Designing a minibinder for the flagellar protein FlgN

The binder covered a mostly helical surface of FlgN from Yoonia, where small and greasy side chains lie between acidic and polar ones.

Target sequence: MNDILVPADPADLIDRIVDLQLRLDAADDPVLQTELRRQHGLLSRLADRIMPPDDVLADLIQQLGDARRDQMTLIKDLQNCDASKEYGIAFVALSQALLATIASAAEARTGINQCYARHVAGSVTGVLRDS

Starting binder, 81 residues: QRVFGPAVARAFLRAHRRFSEPYAGYEAVALETDPARRTISAYLRREDAPDGEYLELTYDVDSRRLVVVELSRLPERVRRR

Backbone model:
Amino acid sequence: MNDILVPADPADLIDRIVDLQLRLDAADDPVLQTELRRQHGLLSRLADRIMPPDDVLADLIQQLGDARRDQMTLIKDLQNCDASKEYGIAFVALSQALLATIASAAEARTGINQCYARHVAGSVTGVLRDS
Amino acid sequence: QRVFGPAVARAFLRAHRRFSEPYAGYEAVALETDPARRTISAYLRREDAPDGEYLELTYDVDSRRLVVVELSRLPERVRRR
């Protein structure tokens, strides 16, 4: 075993799942697709086990995913503007939009961790899980 | 002039909450930038409306004024997404 184990919070897990999904959506190589699906499946099953069923948490997870998808689109559009050396109103609008998605992702990550922590604290009564 | 899809439009409106704040219940479908007119336009559709209930929110970069126009259909250039 030469894996490195690091502390991770719930938002890190969700953010990694989102990243894997985005990379999978963009991938053309079947070998890469297979490995991305494998990693995504492993982390998704973990998330399914540890994330409580909570509508607020579900909304925050959706917000993070949406923010990361929007970032990918905005970066591509900004790259197209840069390649054409078009630095006018569109470039400014796209840049402002990108900064908003960064803030939205950070807000969602903070919310996910706070929501998860409240649920862990509420479960100190020793309820046993079936597994 | 450039036209962008819903993701760009949503993110832009999120960066400019005073534009989007009065129009809760609408979804962004496109953003258009027009360097000749120096405007940025967001196109919105009411989530619960039948076809033909759209808004065009046009921001003039120079005057900093926002003009809202109701549309029965989106312009053809915007419908390409």
């Amino acid at each position: 075993m030469n894996d490195i184990l690091v502390p991770a919070d719930p938002a890190d897990l969700i953010d990694r799942i989102v990243d894997l999904q985005l990379r999978l959506d963009a991938a053309d190589d079947p070998v890469l697709q297979t490995e991305l699906r494998r990693q995504h499946g492993l982390l998704s099953r973990l998330a399914d086990r540890i994330m409580p069923p909570d509508d607020v948490l579900a909304d925050l997870i959706q917000q993070l995913g949406d923010a990361r998808r929007d970032q990918m689109t905005l970066i591509k559009d900004l790259q197209n503007c840069d390649a054409s050396k078009e630095y006018g109103i569109a470039f400014v609008a796209l840049s402002q939009a990108l900064l908003a998605t960064i803030a939205s992702a950070a807000e969602a990550r903070t919310g996910i961790n706070q929501c998860y922590a409240r649920h862990v604290a509420g479960s100190v009564t020793g309820v046993l899980r079936d597994s | 002039q450039r036209v962008f899809g819903p993701a760009v439009a949503r993110a832009f409106l999120r960066a400019h909450r005073r534009f989007s704040e009065p129009y809760a219940g609408y979804e962004a479908v496109a953003l258009e930038t027009d360097p000749a007119r120096r405007t940025i336009s967001a196109y919105l559709r009411r989530e619960d409306a039948p076809d033909g209930e759209y808004l065009e929110l046009t921001y003039d970069v120079d005057s900093r004024r926002l003009v809202v126009v109701e549309l029965s259909r989106l312009p053809e250039r915007v419908r390409r997404r």

At the start, the binder's F4 and V8 rested on target L94, its R10 and R14 paired with target D70, and its R2 paired with target E86. Every mutation below was made in the binder. All structures and outcomes were computed from models of the interface, not measured.

The first candidate changed V to T at position 8, H to Y at 16 and T to M at 33, a large predicted loss for binding. It had no reliable pose. V8 had touched target L74 and L94, H16 had hydrogen-bonded to target Q96, and T33 had met target I89 and A90. Added polarity at 8 or bulk at the others could have been responsible.

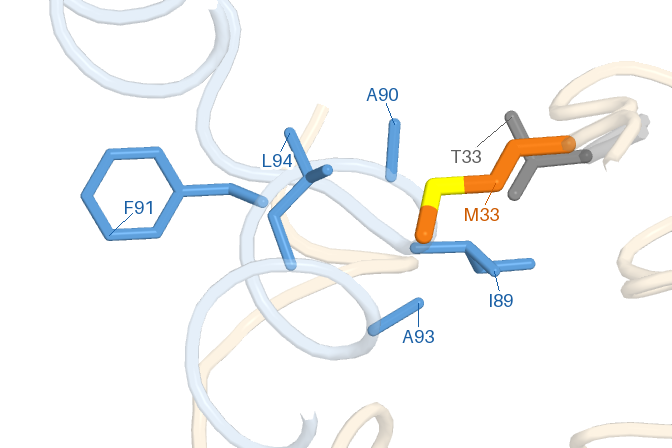
T to M at position 33, overlaid on the earlier pose near target I89 and A90, with the old side chain gray, the new one orange and target residues blue. Each close-up shows one of several predicted models, with close polar atoms joined by dashes; the description keeps to bonds found in a majority of the models.

With V to I at position 8 and F to Y at 12, the binder was expected to bind far less tightly. Its placement became uncertain. Both mutations enlarged first-helix residues, which may have lacked room against target L74, L94 and A93.

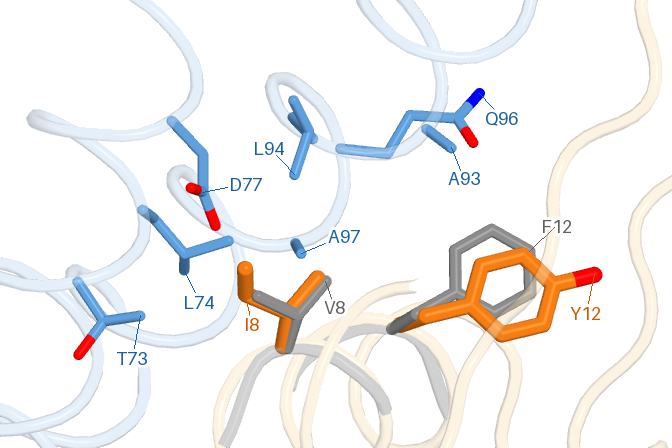
V to I at position 8 and F to Y at 12, overlaid on the earlier pose near target L74, A93 and L94.

Changing V to I at position 3 and L to A at 55 gave much stronger predicted binding, and this became the current lead. Neither strand position held a target contact before or after, so any effect was presumably indirect. Elsewhere, binder F12 gained contact with target Q96, while binder A7 eased off target T73.

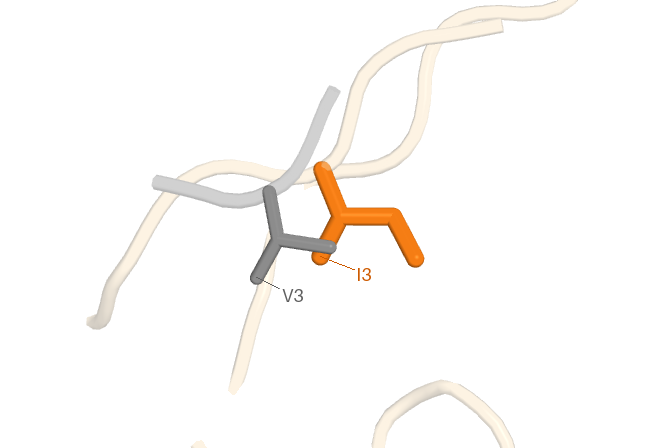
V to I at position 3, with no target residue close enough to draw.

Next, Q to S at position 1 and T to S at 33 made a predicted gain, and both were kept. Position 1 stayed free of the target, while the smaller S33 retained target A90 and released I89. The pose shifted: binder A11 moved from target A97 to D70 and L74, and binder R14 reached target D66. Binder V8 left target L74, and F12 left target A93. Losing a methyl group may have allowed this resettling, though neither mutation was tested alone.

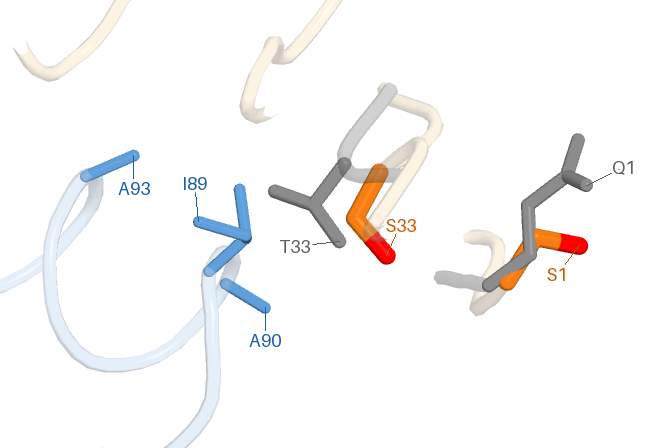
T to S at position 33 and Q to S at 1, with target I89, A90 and A93.

With R to T at position 17, S to V at 33 and I to Y at 40, much looser binding was expected. No convincing pose emerged. R17 had bonded to target S104 and E107, probably beyond threonine's reach, and the other mutations added bulk where the binder met target A90 and A93.

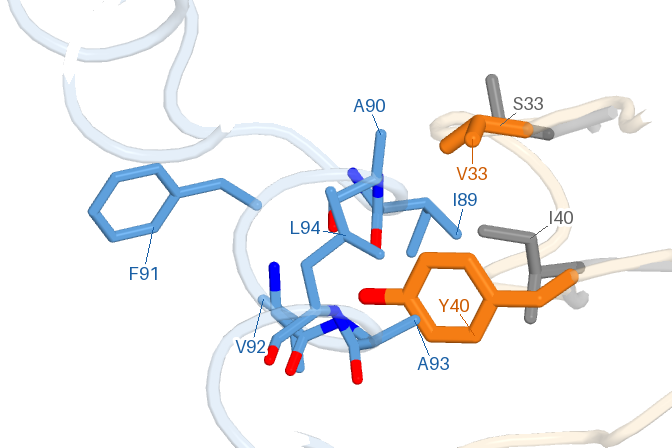
I to Y at position 40 and S to V at 33, overlaid on the earlier pose near target A90 and A93.

A candidate with A to E at position 11, R to M at 14 and R to Y at 38 would presumably bind far more weakly than the current lead. Its pose was unresolved. A11 had sat against target D70, R14 had formed a salt bridge to it, and R38 had leaned on target I89. Adding an acid near D70 while removing its positive partner was plausibly costly.

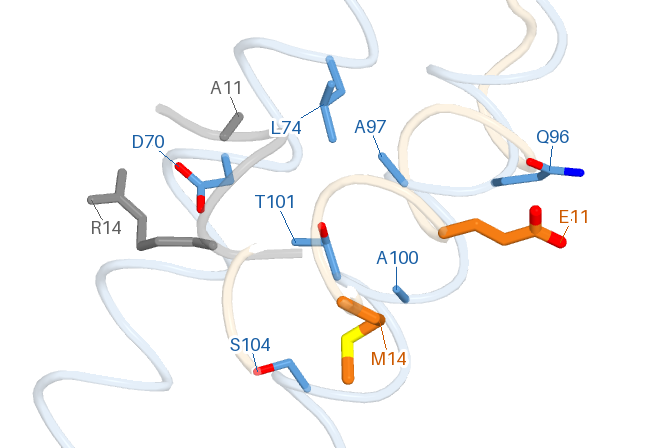
R to M at position 14 and A to E at 11, overlaid on the earlier pose near target D70 and L74.

Changing E to R at position 47 and Y to W at 59 was a large predicted loss. Y59 had packed against and hydrogen-bonded to target Q96, whereas W59 held no lasting contact here. Loop position 47 stayed off the target. Binder R17 lost its bond to target S104, and new contacts, including a salt bridge from binder R14 to target D66, apparently did not compensate.

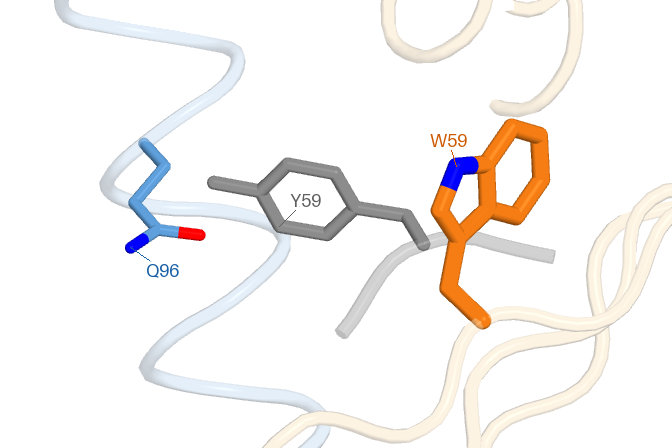
Y to W at position 59, with target Q96.

With R to H at position 38 and Y to K at 59, the binder was expected to hold on far less tightly. It could not be placed reliably. Histidine may have been too short to cover target I89, and lysine offered no ring to lay against target Q96.

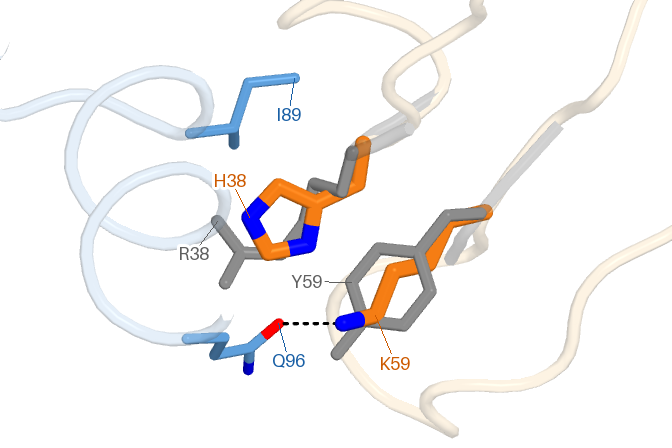
Y to K at position 59 and R to H at 38, with target I89 and Q96.

Combining R to K at position 2, S to N at 33 and R to I at 64 gave much weaker predicted binding, without a trustworthy pose. R64 had only grazed target Q96. Lysine kept the charge that paired with target E86 but perhaps not the geometry, and asparagine may have crowded target A90.

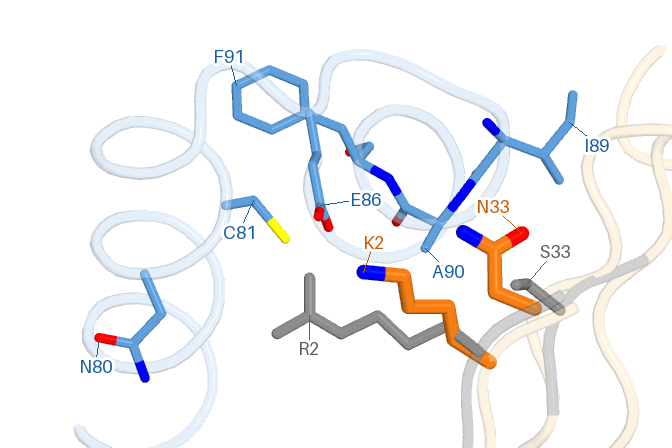
R to K at position 2 and S to N at 33, overlaid on the earlier pose near target E86 and A90.

Changing F to L at position 19 and E to R at 47 was a heavy predicted loss. The pose was uncertain, although neither original residue had steadily touched the target. The contacts did not explain this result.

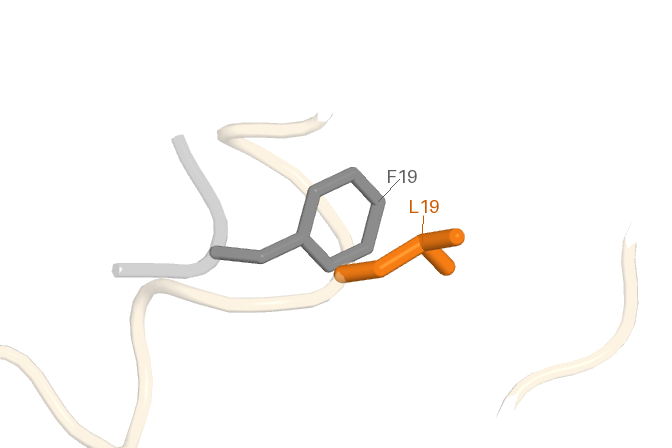
F to L at position 19, with no target residue near enough to show.

With A to R at position 11 and V to F at 61, far looser binding was expected. No dependable pose was found. A11 had nestled against target D70 and L74. V61 had touched target I89, V92 and A93, with a backbone hydrogen bond to Q96. Since candidates with either charge at 11 fared poorly, size may have mattered more than charge there.

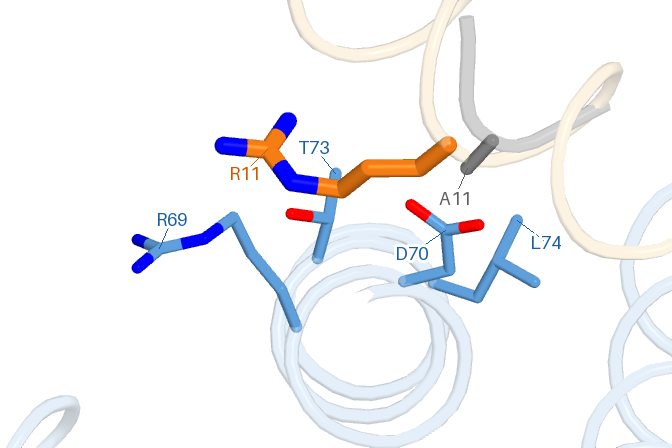
A to R at position 11, overlaid on the earlier pose near target D70 and L74.

The candidate with R to S at position 14, A to V at 15 and Y to S at 59 would presumably bind much more weakly. Its placement was unclear. The serines removed side chains that had bonded to target D70 and Q96, and valine added bulk where A15 had met target A97.

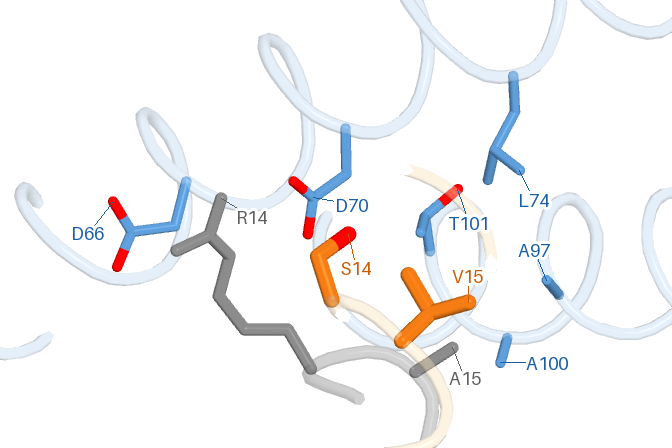
A to V at position 15 and R to S at 14, with target D66, D70 and A97.

Changing F to W at position 4, A to V at 15 and R to T at 17 was a steep predicted loss, with no settled pose. Tryptophan may have overfilled the space F4 occupied against target A90 and L94. The other two mutations had appeared in earlier losing candidates, so the cause stayed ambiguous.

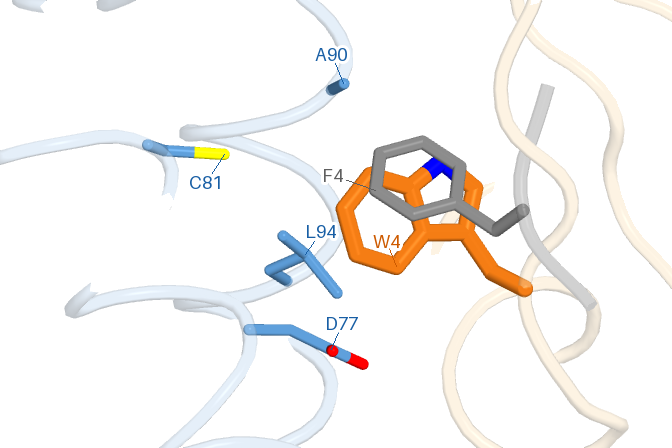
F to W at position 4, with target D77, A90 and L94.

With A to E at position 7, V to D at 8 and Y to V at 43, the binder was expected to bind far less tightly. E7 turned a glancing contact with target T73 into packing and a hydrogen bond. However, V8 had rested on target D77 and L94, and D8 put a negative charge beside D77, a likely source of repulsion. Position 43 remained off the target, and binder R17 lost its bond to target S104.

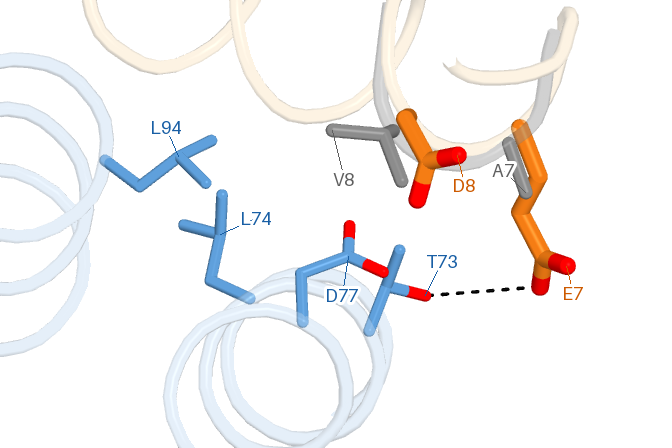
V to D at position 8 and A to E at 7, with target T73, D77 and L94.

A candidate with T to V at position 58, Y to W at 59 and V to R at 69 showed stronger predicted binding and became the current lead. Strand positions 58 and 69 had no steady target contact before or after. W59 hydrogen-bonded to target Q96 without tyrosine's packing, and binder R17 let go of target S104. The contacts did not account for the gain. Still, tryptophan at 59 had now appeared in both a loss and a gain, suggesting that the accompanying mutations mattered.

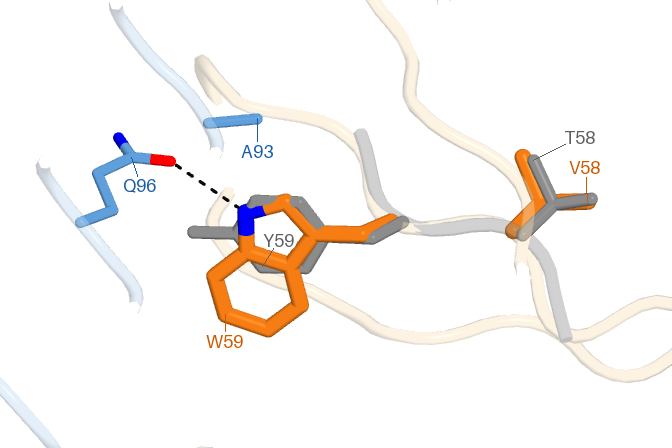
Y to W at position 59 and T to V at 58, with target A93 and Q96.

Changing F to L at position 4 and V to H at 61 was a large predicted loss, and the pose became unreliable. Leucine may have underfilled the site F4 covered across target D77, A90 and L94, while polar histidine probably suited target I89, V92 and A93 less well than valine.

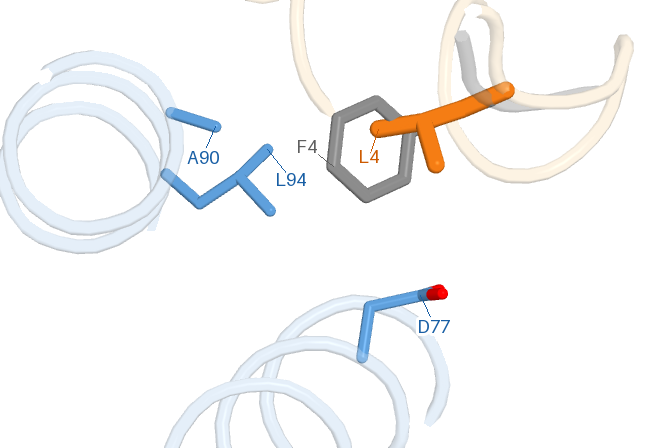
F to L at position 4, overlaid on the earlier pose near target D77, A90 and L94.

The best design carried S1, I3, S33, A55, V58, W59 and R69. It had a confidently modelled interface and was predicted to bind far better than the start.

Final binder: SRIFGPAVARAFLRAHRRFSEPYAGYEAVALESDPARRTISAYLRREDAPDGEYAELVWDVDSRRLVVRELSRLPERVRRR

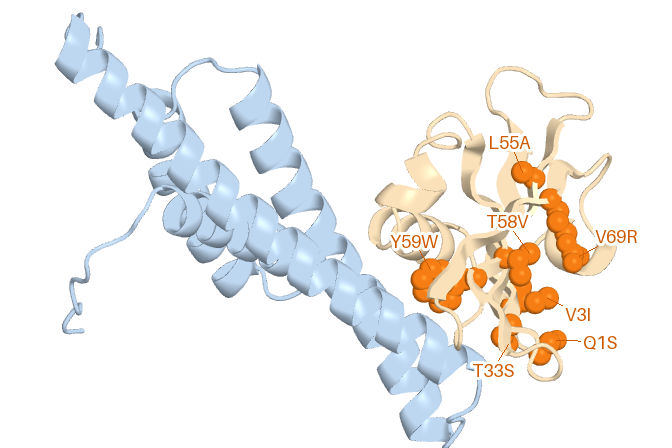
The final complex, with the target pale blue, the binder pale orange and side chains that differ from the start as orange spheres.

Because mutations came in groups, the preferences at each position are inferences. On the target's greasy stretch, the predictions favor binder F4 against A90 and L94, and binder V61, I40 and the long stem of R38 across I89, V92 and A93. They favor small residues at binder positions 11, 15 and 33, facing target L74, A97 and A90 respectively. Around the edges, they favor arginines at 2 and 14 to pair with target E86 and D70, and an aromatic hydrogen-bonding residue at 59 for target Q96.

The predictions argue against acids next to target D70 or D77, extra bulk at the small positions, and resizing binder F4. They also favor exploring binder strand positions outside the interface, since two of the gains included mutations there.